The most distinctive feature of this site is a glutamate on a loop of the target, an acid with a lysine close by, so that opposite charges lie side by side amid tyrosines and tryptophans. The target is a DUF427 domain-containing protein from Gammaproteobacteria, possibly one domain of a longer sequence.

Target sequence: MSHLCIRLINSDELLVSADAGQVQQIEGNYYIHPDCIDKDKFETSDRIYNCPVKGTSYWVDVKTKRGYLNDICWVYPDPLPDYRHIAGWYGFYPEQRKYEIEI

The binder is a nanobody, numbered sequentially along the chain shown rather than by an antibody scheme.

Starting binder sequence: EVQLQASGGGFVQPGGSLRLSCAASGATLSNYYEGWFRQAPGKEREFVSAISWANGEPHYYADSVKGRFTISRDNSKNTVYLQMNSLRAEDTATYYCAWFPDGPPPGREEYWGQGTQVTVSS

In silico complex, binder last:
């Protein structure tokens, strides 16, 4: 893989553009370096998931040209020790009805 | 609908071994951990072990069971095993298998099997 893009399915709006060094694929999910995340568009929410394996994660919302979408990705700001390498990176499911991942 | 069936509990002497099985029926779900939790009387349920659905991906163990318990998966039978060796009295509990998301919900719920009793006594 040399480059990864994430686009909204219905509008084709580009949400994320990342080079290979800015992407980790962990247990099937894509984790994107925070430098690839437009903080004017993406907003971390107070909705959490306490994973017994990875720790506490927060859902992240996004402002798109067509409106606000909840829970588009997630972030572990302080994961458990075995997952310190994804601290602060943004997780995306590989299959999601709202977007498509192009590699 | 996912259904989980735990089995393999029983009575065993300290130092003995048991193998628990968690058979799943229904859809196969990616992006879930499959794992084991246990609850002794009067105690809160605690995490024991988990395996990721992804091939060769991480096996997790609570500190209290590391080196004694091994989690594994047989994809052909859609079954997760917990091999419990060097059992101790403090391992006595009801053991539950569960599937839990590797990322946060919504739309992804935990799935729990019924418990299977493990009793370790002289």
């Amino acid at each position: 893989m040399s480059h990864l893009c994430i686009r909204l399915i219905n509008s084709d709006e580009l949400l994320v553009s990342a080079d290979a060094g800015q992407v980790q694929q962990i247990e099937g999910n894509y984790y994107i370096h925070p430098d690839c995340i437009d903080k004017d568009k993406f907003e971390t929410s107070d909705r959490i998931y306490n994973c017994p394996v990875k720790g506490t994660s927060y859902w992240v919302d996004v402002k798109t040209k067509r409106g606000y979408l909840n829970d588009i990705c997630w972030v572990y700001p302080d994961p458990l020790p075995d997952y310190r390498h994804i601290a602060g990176w943004y997780g995306f499911y590989p299959e999601q009805r709202k977007y498509e991942i192009e590699i | 609908e996912v259904q989980l069936q735990a089995s393999g509990g029983g009575f065993v002497q300290p130092g003995g071994s048991l193998r628990l099985s968690c058979a799943a029926s229904g859809a196969t779900l990616s992006n879930y951990y499959e794992g084991w939790f246990r609850q002794a009387p009067g105690k809160e349920r605690e995490f024991v072990s988990a395996i990721s659905w992804a091939n060769g991906e991480p096996h997790y163990y609570a500190d209290s069971v590391k080196g004694r318990f091994t989690i594994s998966r047989d994809n052909s039978k859609n079954t997760v095993y917990l091999q419990m060796n060097s059992l101790r009295a403090e391992d006595t509990a009801t053991y539950y298998c569960a599937w839990f998301p590797d990322g946060p919900p919504p739309g992804r719920e935990e799935y729990w099997g019924q418990g299977t009793q493990v009793t370790v006594s002289s």

The glutamate is E27 and the lysine K54. In the starting model, binder Y33 (CDR1) hydrogen-bonds to both, while binder D102 (CDR3) places a second acid near E27. The rest of CDR3 lies along target Y49, W59, W74 and Y93, and binder F37, F47 and F100 rest against target P52. All structures and effects described here are computed, not measured by experiment. Each variant is compared with the template, the best design so far.

### Variant 1: G to D at position 103

What G to D at position 103 produces, where the target is concerned, is much tighter predicted binding. The position lies in CDR3, where glycine offers only a backbone hydrogen bond to target Y93. Aspartate keeps that bond and adds hydrogen bonds to N29, Y31 and Y76, contact with W74 and a salt bridge with K54. The gain probably reflects an acid meeting a lysine. D103 enters the template.

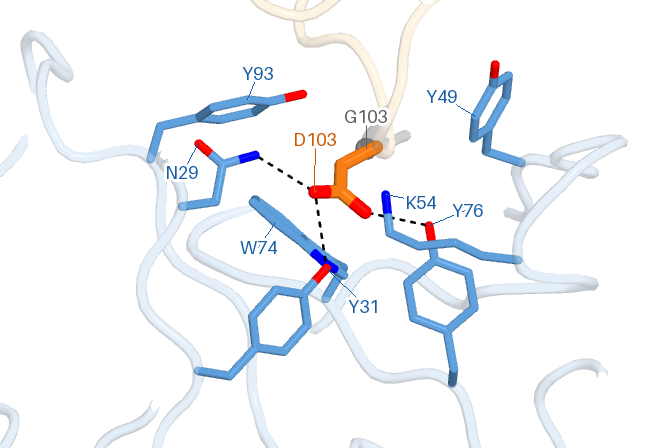
G to D at position 103, with the old side chain in gray, the new one in orange and target residues including N29, Y31, K54 and Y76 in blue. Dashes in these pictures mark polar contacts in a single prediction; the text counts only contacts that most of the models share.

### Variant 2: D to G at position 103, R to K at position 108

Summary for D to G at position 103 with R to K at position 108, and predicted binding to the target: the direction is downward. Both positions are in CDR3. G103 retains only the backbone bond to Y93, losing the salt bridge with K54 and the side-chain hydrogen bonds. Neither R108 nor K108 makes a lasting contact with the target, so the loss plausibly lies with the missing acid, although the pair is tested together. The template keeps D103 and R108.

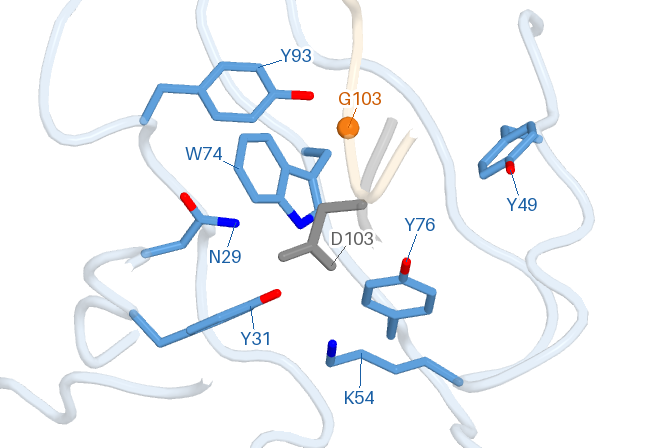
D to G at position 103, shown with target N29, Y31, K54, W74 and Y93.

### Variant 3: D to S at position 103

For D to S at position 103, the binding call is weakened relative to the template, as a prediction. Serine in this CDR3 position still hydrogen-bonds to N29 and touches W74 and Y93, but the bonds to Y31 and Y76, the backbone bond to Y93 and the salt bridge with K54 are gone. Serine is small and polar but uncharged, which probably leaves K54 without its partner. The template is unchanged.

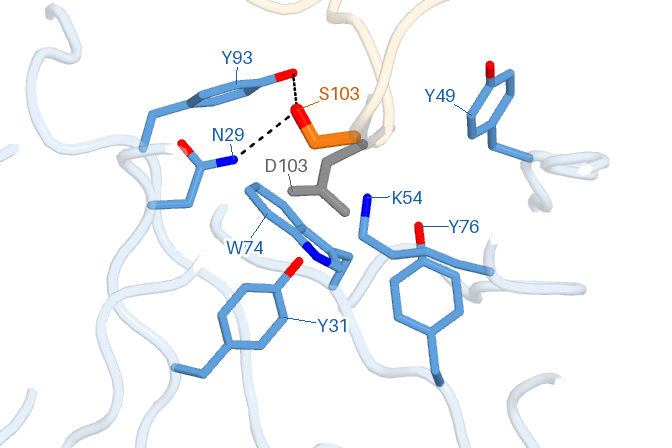
D to S at position 103, near target N29, K54, W74, Y76 and Y93.

### Variant 4: Y to R at position 33

Flagging Y to R at position 33: the variant is predicted to be much looser than the template. In CDR1, Y33 hydrogen-bonds to E27, K54 and Y83 and lies against E27, C51 and V53. R33 forms a salt bridge with E27 and keeps the bond to Y83 and the contact with V53, yet it brings a positive charge close to K54. That repulsion may outweigh the new attraction. Y33 stays in the template.

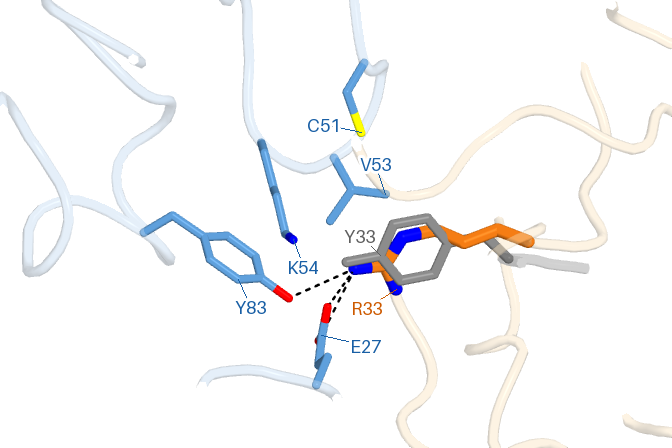
Y to R at position 33, with target E27, C51, V53, K54 and Y83.

### Variant 5: P to R at position 58, D to G at position 103

On the matter of P to R at position 58 with D to G at position 103, predicted binding suffers badly. P58, in CDR2, has no lasting contact in the template, and R58 only grazes E27. In CDR3, G103 keeps the backbone bond to Y93 but not the salt bridge with K54. Nearby, S52 and N55 gain hydrogen bonds to E27, while Y33 loses its bonds to E27 and Y83. Losing the acid at 103 probably contributes, but the size of the drop cannot be divided between the two substitutions. Neither is kept.

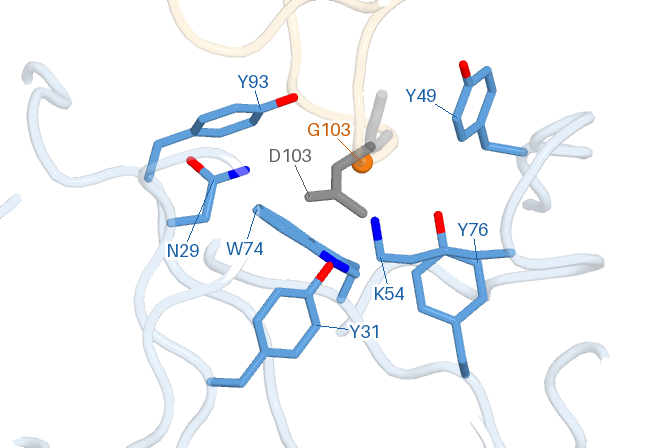
D to G at position 103, with target Y31, K54, W74, Y76 and Y93.

### Variant 6: N to I at position 31, Y to N at position 33

The variant with N to I at position 31 and Y to N at position 33 is expected to show far weaker predicted binding than the template. Both residues are in CDR1. N31 makes only marginal contact with E27 and N29, whereas Y33 holds E27, K54 and Y83 by hydrogen bonds and covers C51 and V53. The model does not place either new side chain reliably, so the contacts cannot explain the result in detail. Loss of the aromatic ring at 33 is a plausible factor. The template stands.

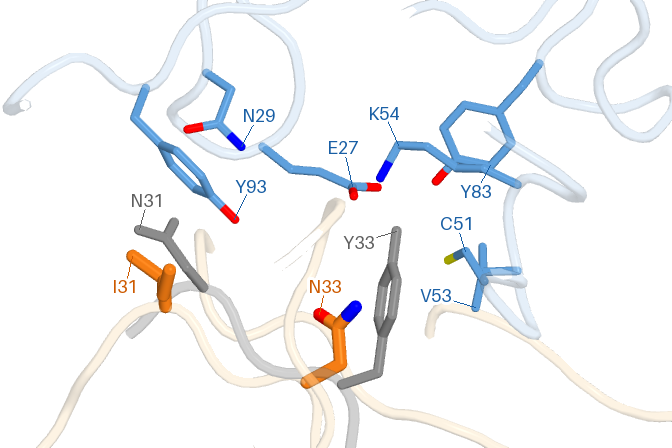
N to I at position 31 and Y to N at position 33, with target E27, N29, V53, K54 and Y83.

### Variant 7: S to R at position 52, D to R at position 102

What S to R at position 52 and D to R at position 102 produce together, where the target is concerned, is tighter predicted binding. S52, in CDR2, has no lasting contact; R52 reaches E27 and forms a salt bridge with it. In CDR3, D102 sits unfavorably near E27, while R102 removes that like charge, keeps the backbone bond to K54 and adds one to Y76. Positive charge probably suits the surroundings of E27. The two contributions are not separated, and both arginines join the template.

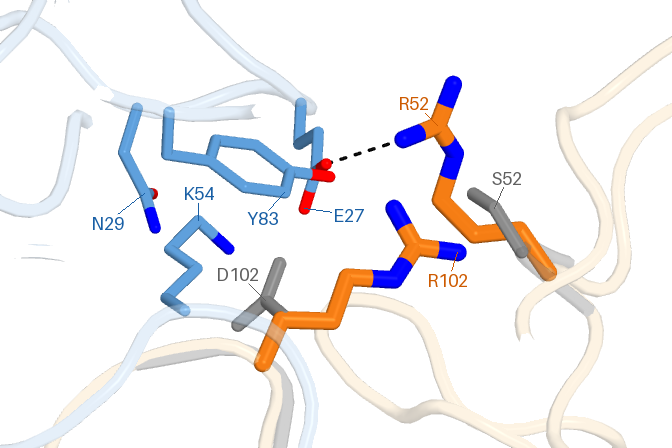
S to R at position 52 and D to R at position 102, around target E27, N29, K54 and Y83.

### Variant 8: N to D at position 31, Y to W at position 33

Summary for N to D at position 31 with Y to W at position 33, and predicted binding to the target: the direction is steeply downward. In this template, N31 hydrogen-bonds to N29 and Y93; D31 has no lasting contact. W33 keeps only its contact with V53, losing the hydrogen bonds to E27, K54 and Y83. Tryptophan is aromatic but lacks tyrosine's hydroxyl, a likely part of the problem, though D31 may share it. The template keeps N31 and Y33.

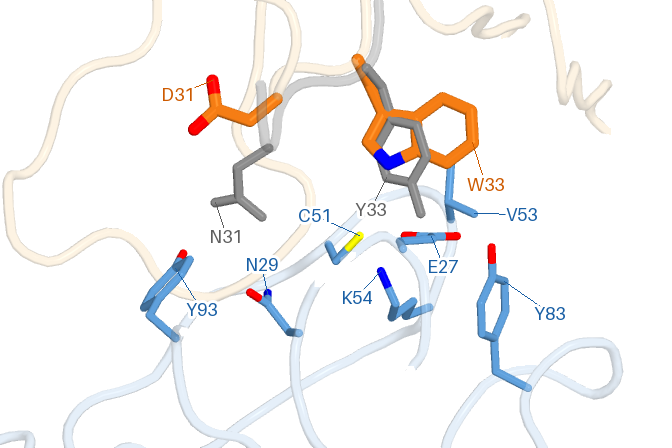
N to D at position 31 and Y to W at position 33, with target E27, N29, V53, Y83 and Y93.

### Variant 9: Y to V at position 33, D to Q at position 103

For Y to V at position 33 with D to Q at position 103, the binding call is strongly weakened relative to the template, again as a prediction. This pair changes CDR1 and CDR3 at once, at the two binder residues that hydrogen-bond most widely to the target. Neither V33 nor Q103 is placed reliably, so no new contact can be read with trust. Valine has no polar group and glutamine no charge, which probably leaves E27 and K54 poorly served. The template keeps Y33 and D103.

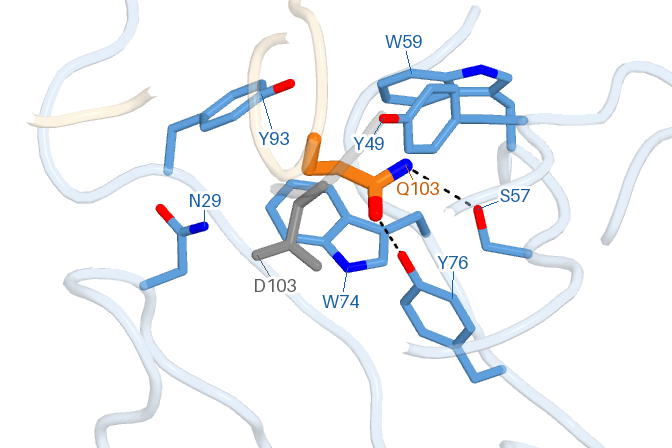
D to Q at position 103, shown with target N29, Y49, W59, W74 and Y93.

### Variant 10: P to F at position 101, D to E at position 103

Flagging P to F at position 101 with D to E at position 103: the pair is predicted to be much looser than the template. Both are CDR3 positions. F101 preserves the backbone hydrogen bond and the contact with Y49. E103 keeps the salt bridge with K54 and the bonds to Y31 and Y76, and gains one to W74, but loses those to N29 and Y93 and comes close to E27, another acid. The longer acid may fit less well, although F101 could also be responsible. Neither is retained.

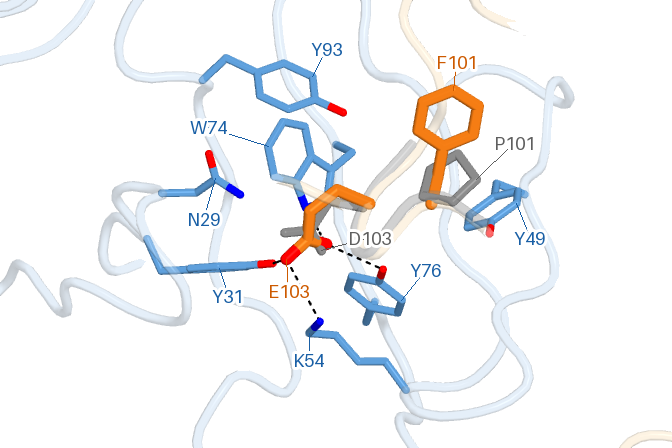
P to F at position 101 and D to E at position 103, with target Y49, K54, W74, Y76 and Y93.

### Variant 11: Y to L at position 33, A to F at position 50

On the matter of Y to L at position 33 with A to F at position 50, predicted binding suffers severely. L33, in CDR1, still touches V53 but has none of tyrosine's hydrogen bonds to E27, K54 and Y83. In CDR2, A50 scarcely meets V53, while F50 reaches P52. Meanwhile binder F37 loses P52 and F100 loses V53. A greasy side chain at 33 probably cannot satisfy the charged pair, but the bulk at 50 is not tested separately. The template is unchanged.

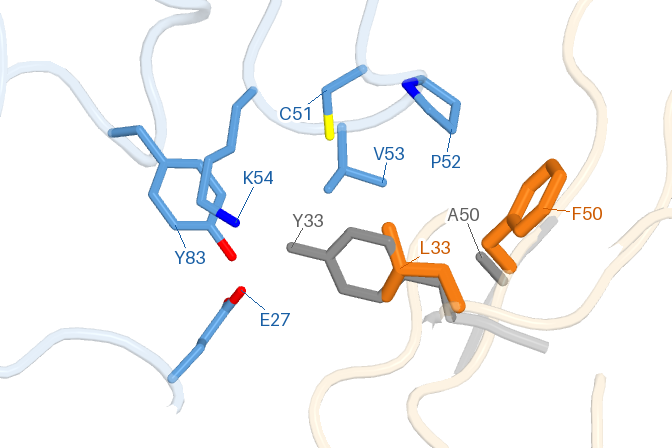
Y to L at position 33 and A to F at position 50, with target E27, P52, V53, K54 and Y83.

### Variant 12: P to R at position 58, P to R at position 106

The variant with P to R at positions 58 and 106 is expected to show stronger predicted binding than the template. P58, in CDR2, is idle; R58 forms a salt bridge with D82. In CDR3, P106 rests against Y93, whereas R106 lies against W59 and its side chain hydrogen-bonds to the backbone of D71 and I72. Both arginines plausibly help by reaching polar partners that proline cannot, but their shares are unknown. They enter the template together.

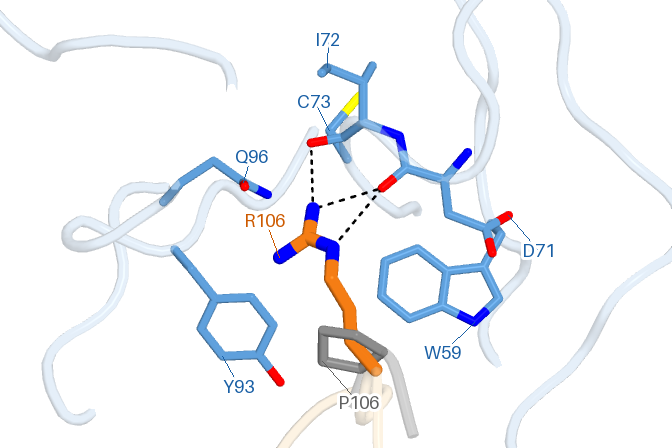
P to R at position 106, near target W59, D71, I72 and Y93.

### Variant 13: R to N at position 52, R to D at position 102

What R to N at position 52 and R to D at position 102 produce, where the target is concerned, is looser predicted binding. N52, in CDR2, keeps a hydrogen bond to E27 but not the salt bridge, and loses Y83. D102, in CDR3, brings an acid back toward E27 and gives up the backbone bond to Y76. R58 also loses D82. Removing two positive charges near an acid is the probable cause. Both arginines remain in the template.

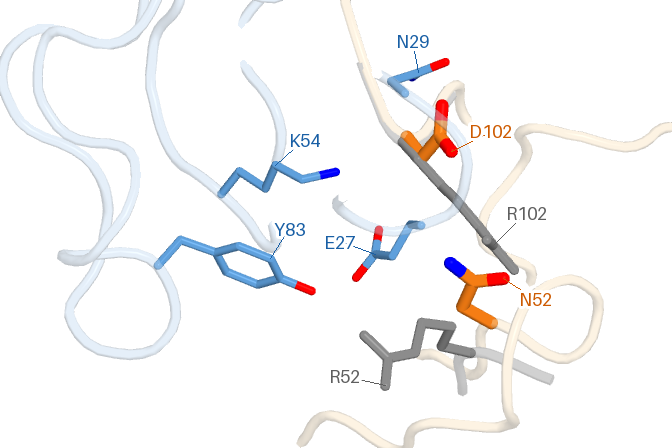
R to N at position 52 and R to D at position 102, with target E27, N29, K54 and Y83.

### Variant 14: D to S at position 103, R to N at position 106

Summary for D to S at position 103 with R to N at position 106, and predicted binding to the target: the direction is downward. Both lie in CDR3. S103 keeps N29, W74 and Y93 within reach but not the salt bridge with K54. N106 only skims W59 and Q96, and its shorter side chain no longer bonds to the backbone of D71 and I72. Lost charge at 103 probably matters, with an unresolved share from 106. The template is kept.

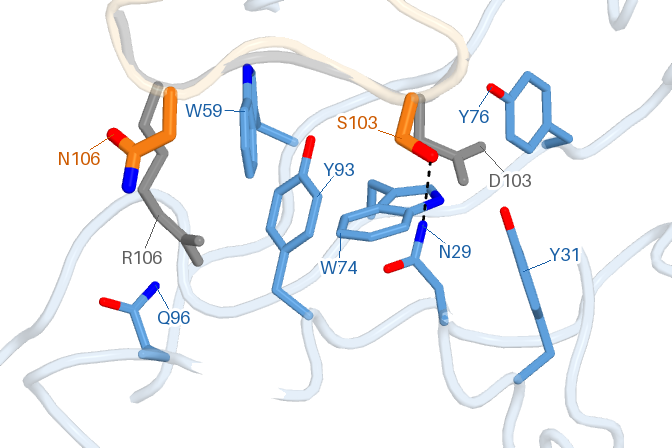
D to S at position 103 and R to N at position 106, with target N29, W59, W74, Y93 and Q96.

### Variant 15: P to Y at position 101, R to N at position 106

For P to Y at position 101 with R to N at position 106, the binding call is weakened relative to the template, as predicted. In CDR3, Y101 makes the same contacts with Y49 as P101, including the backbone hydrogen bond. N106 has only slight contact with W59, Y93 and Q96 and loses the bonds to the backbone of D71 and I72. Asparagine's shorter reach is a likely reason, though an effect of Y101 is not excluded. P101 and R106 stay.

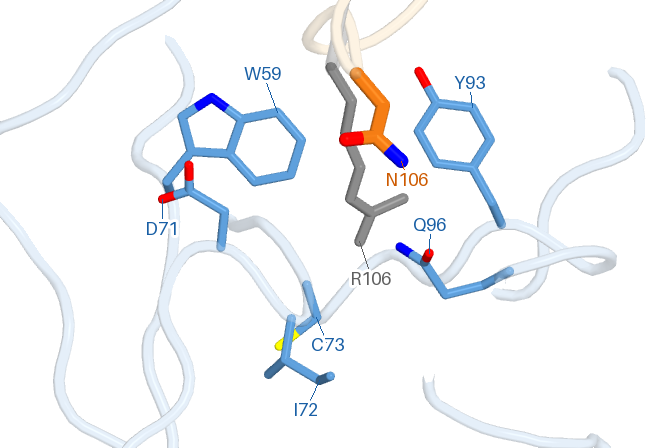
R to N at position 106, with target W59, D71, I72, Y93 and Q96.

### Variant 16: D to W at position 103

Flagging D to W at position 103: the variant is predicted to be far looser than the template. D103, in CDR3, makes the salt bridge with K54 and hydrogen bonds to N29, Y31 and Y76. The model finds no dependable position for W103, so its contacts explain nothing directly. A large, uncharged ring is probably a poor replacement for a small acid here. D103 remains.

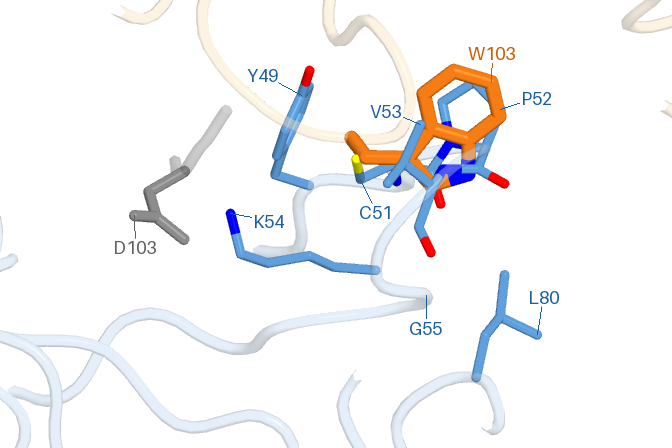
D to W at position 103, laid onto the earlier design's pose, with target Y49, P52, V53 and K54.

### Variant 17: R to D at position 102, D to G at position 103

On the matter of R to D at position 102 with D to G at position 103, predicted binding suffers greatly. In CDR3, D102 forms its own salt bridge with K54 and a hydrogen bond to N29, but sits near E27 with the same charge. G103 keeps only the backbone bond to Y93. Y33 also loses C51 and Y83. Moving the acid one residue along probably exposes it to E27's repulsion. Neither substitution is adopted.

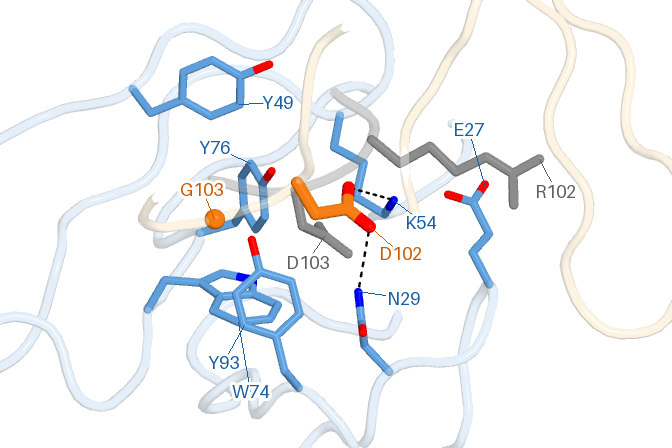
R to D at position 102 and D to G at position 103, with target E27, N29, K54, W74 and Y93.

### The best design and what the target favors

The best design is the template from variant 12, carrying R52, R58, R102, D103 and R106. It is predicted to bind far better than the start.

Final binder sequence: EVQLQASGGGFVQPGGSLRLSCAASGATLSNYYEGWFRQAPGKEREFVSAIRWANGERHYYADSVKGRFTISRDNSKNTVYLQMNSLRAEDTATYYCAWFPRDPPRGREEYWGQGTQVTVSS

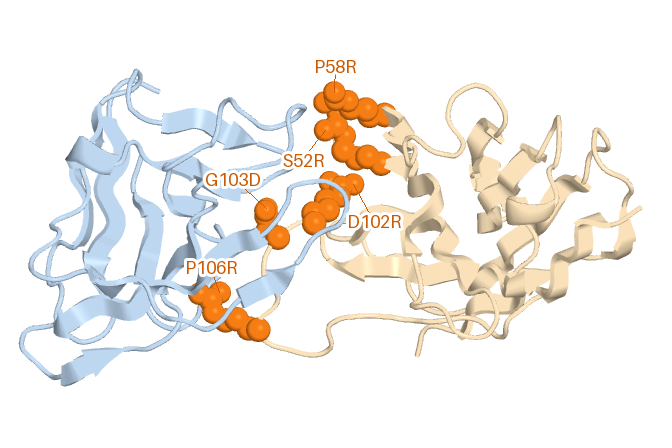
The whole final complex, with the target in pale blue, the binder in pale orange and the side chains that differ from the start as orange spheres.

The predictions favor a binder that matches the charges of this site residue by residue. Position 103 calls for a small acid: aspartate meets K54 and the polar groups around it, while glycine, serine and tryptophan each fall short. Glutamine and glutamate also fare badly, but only alongside other changes. Position 33 favors tyrosine, whose ring and hydroxyl serve E27, K54, Y83 and V53 together. Arginine, tested there alone, is predicted to be much worse, and asparagine, tryptophan, valine and leucine all appear in poor pairs.

Around E27, positive side chains at 52 and 102 are favored as a pair, and an acid at 102 is best avoided. Long, positive side chains at 58 and 106 are likewise supported together, reaching D82 and the backbone of D71 and I72; asparagine at 106 appears only in weaker pairs. Proline at 101 is the safer choice beside Y49, since phenylalanine and tyrosine bring no clear new contact, though neither is tested alone. N31 and A50 are also best left as they are, with the same reservation.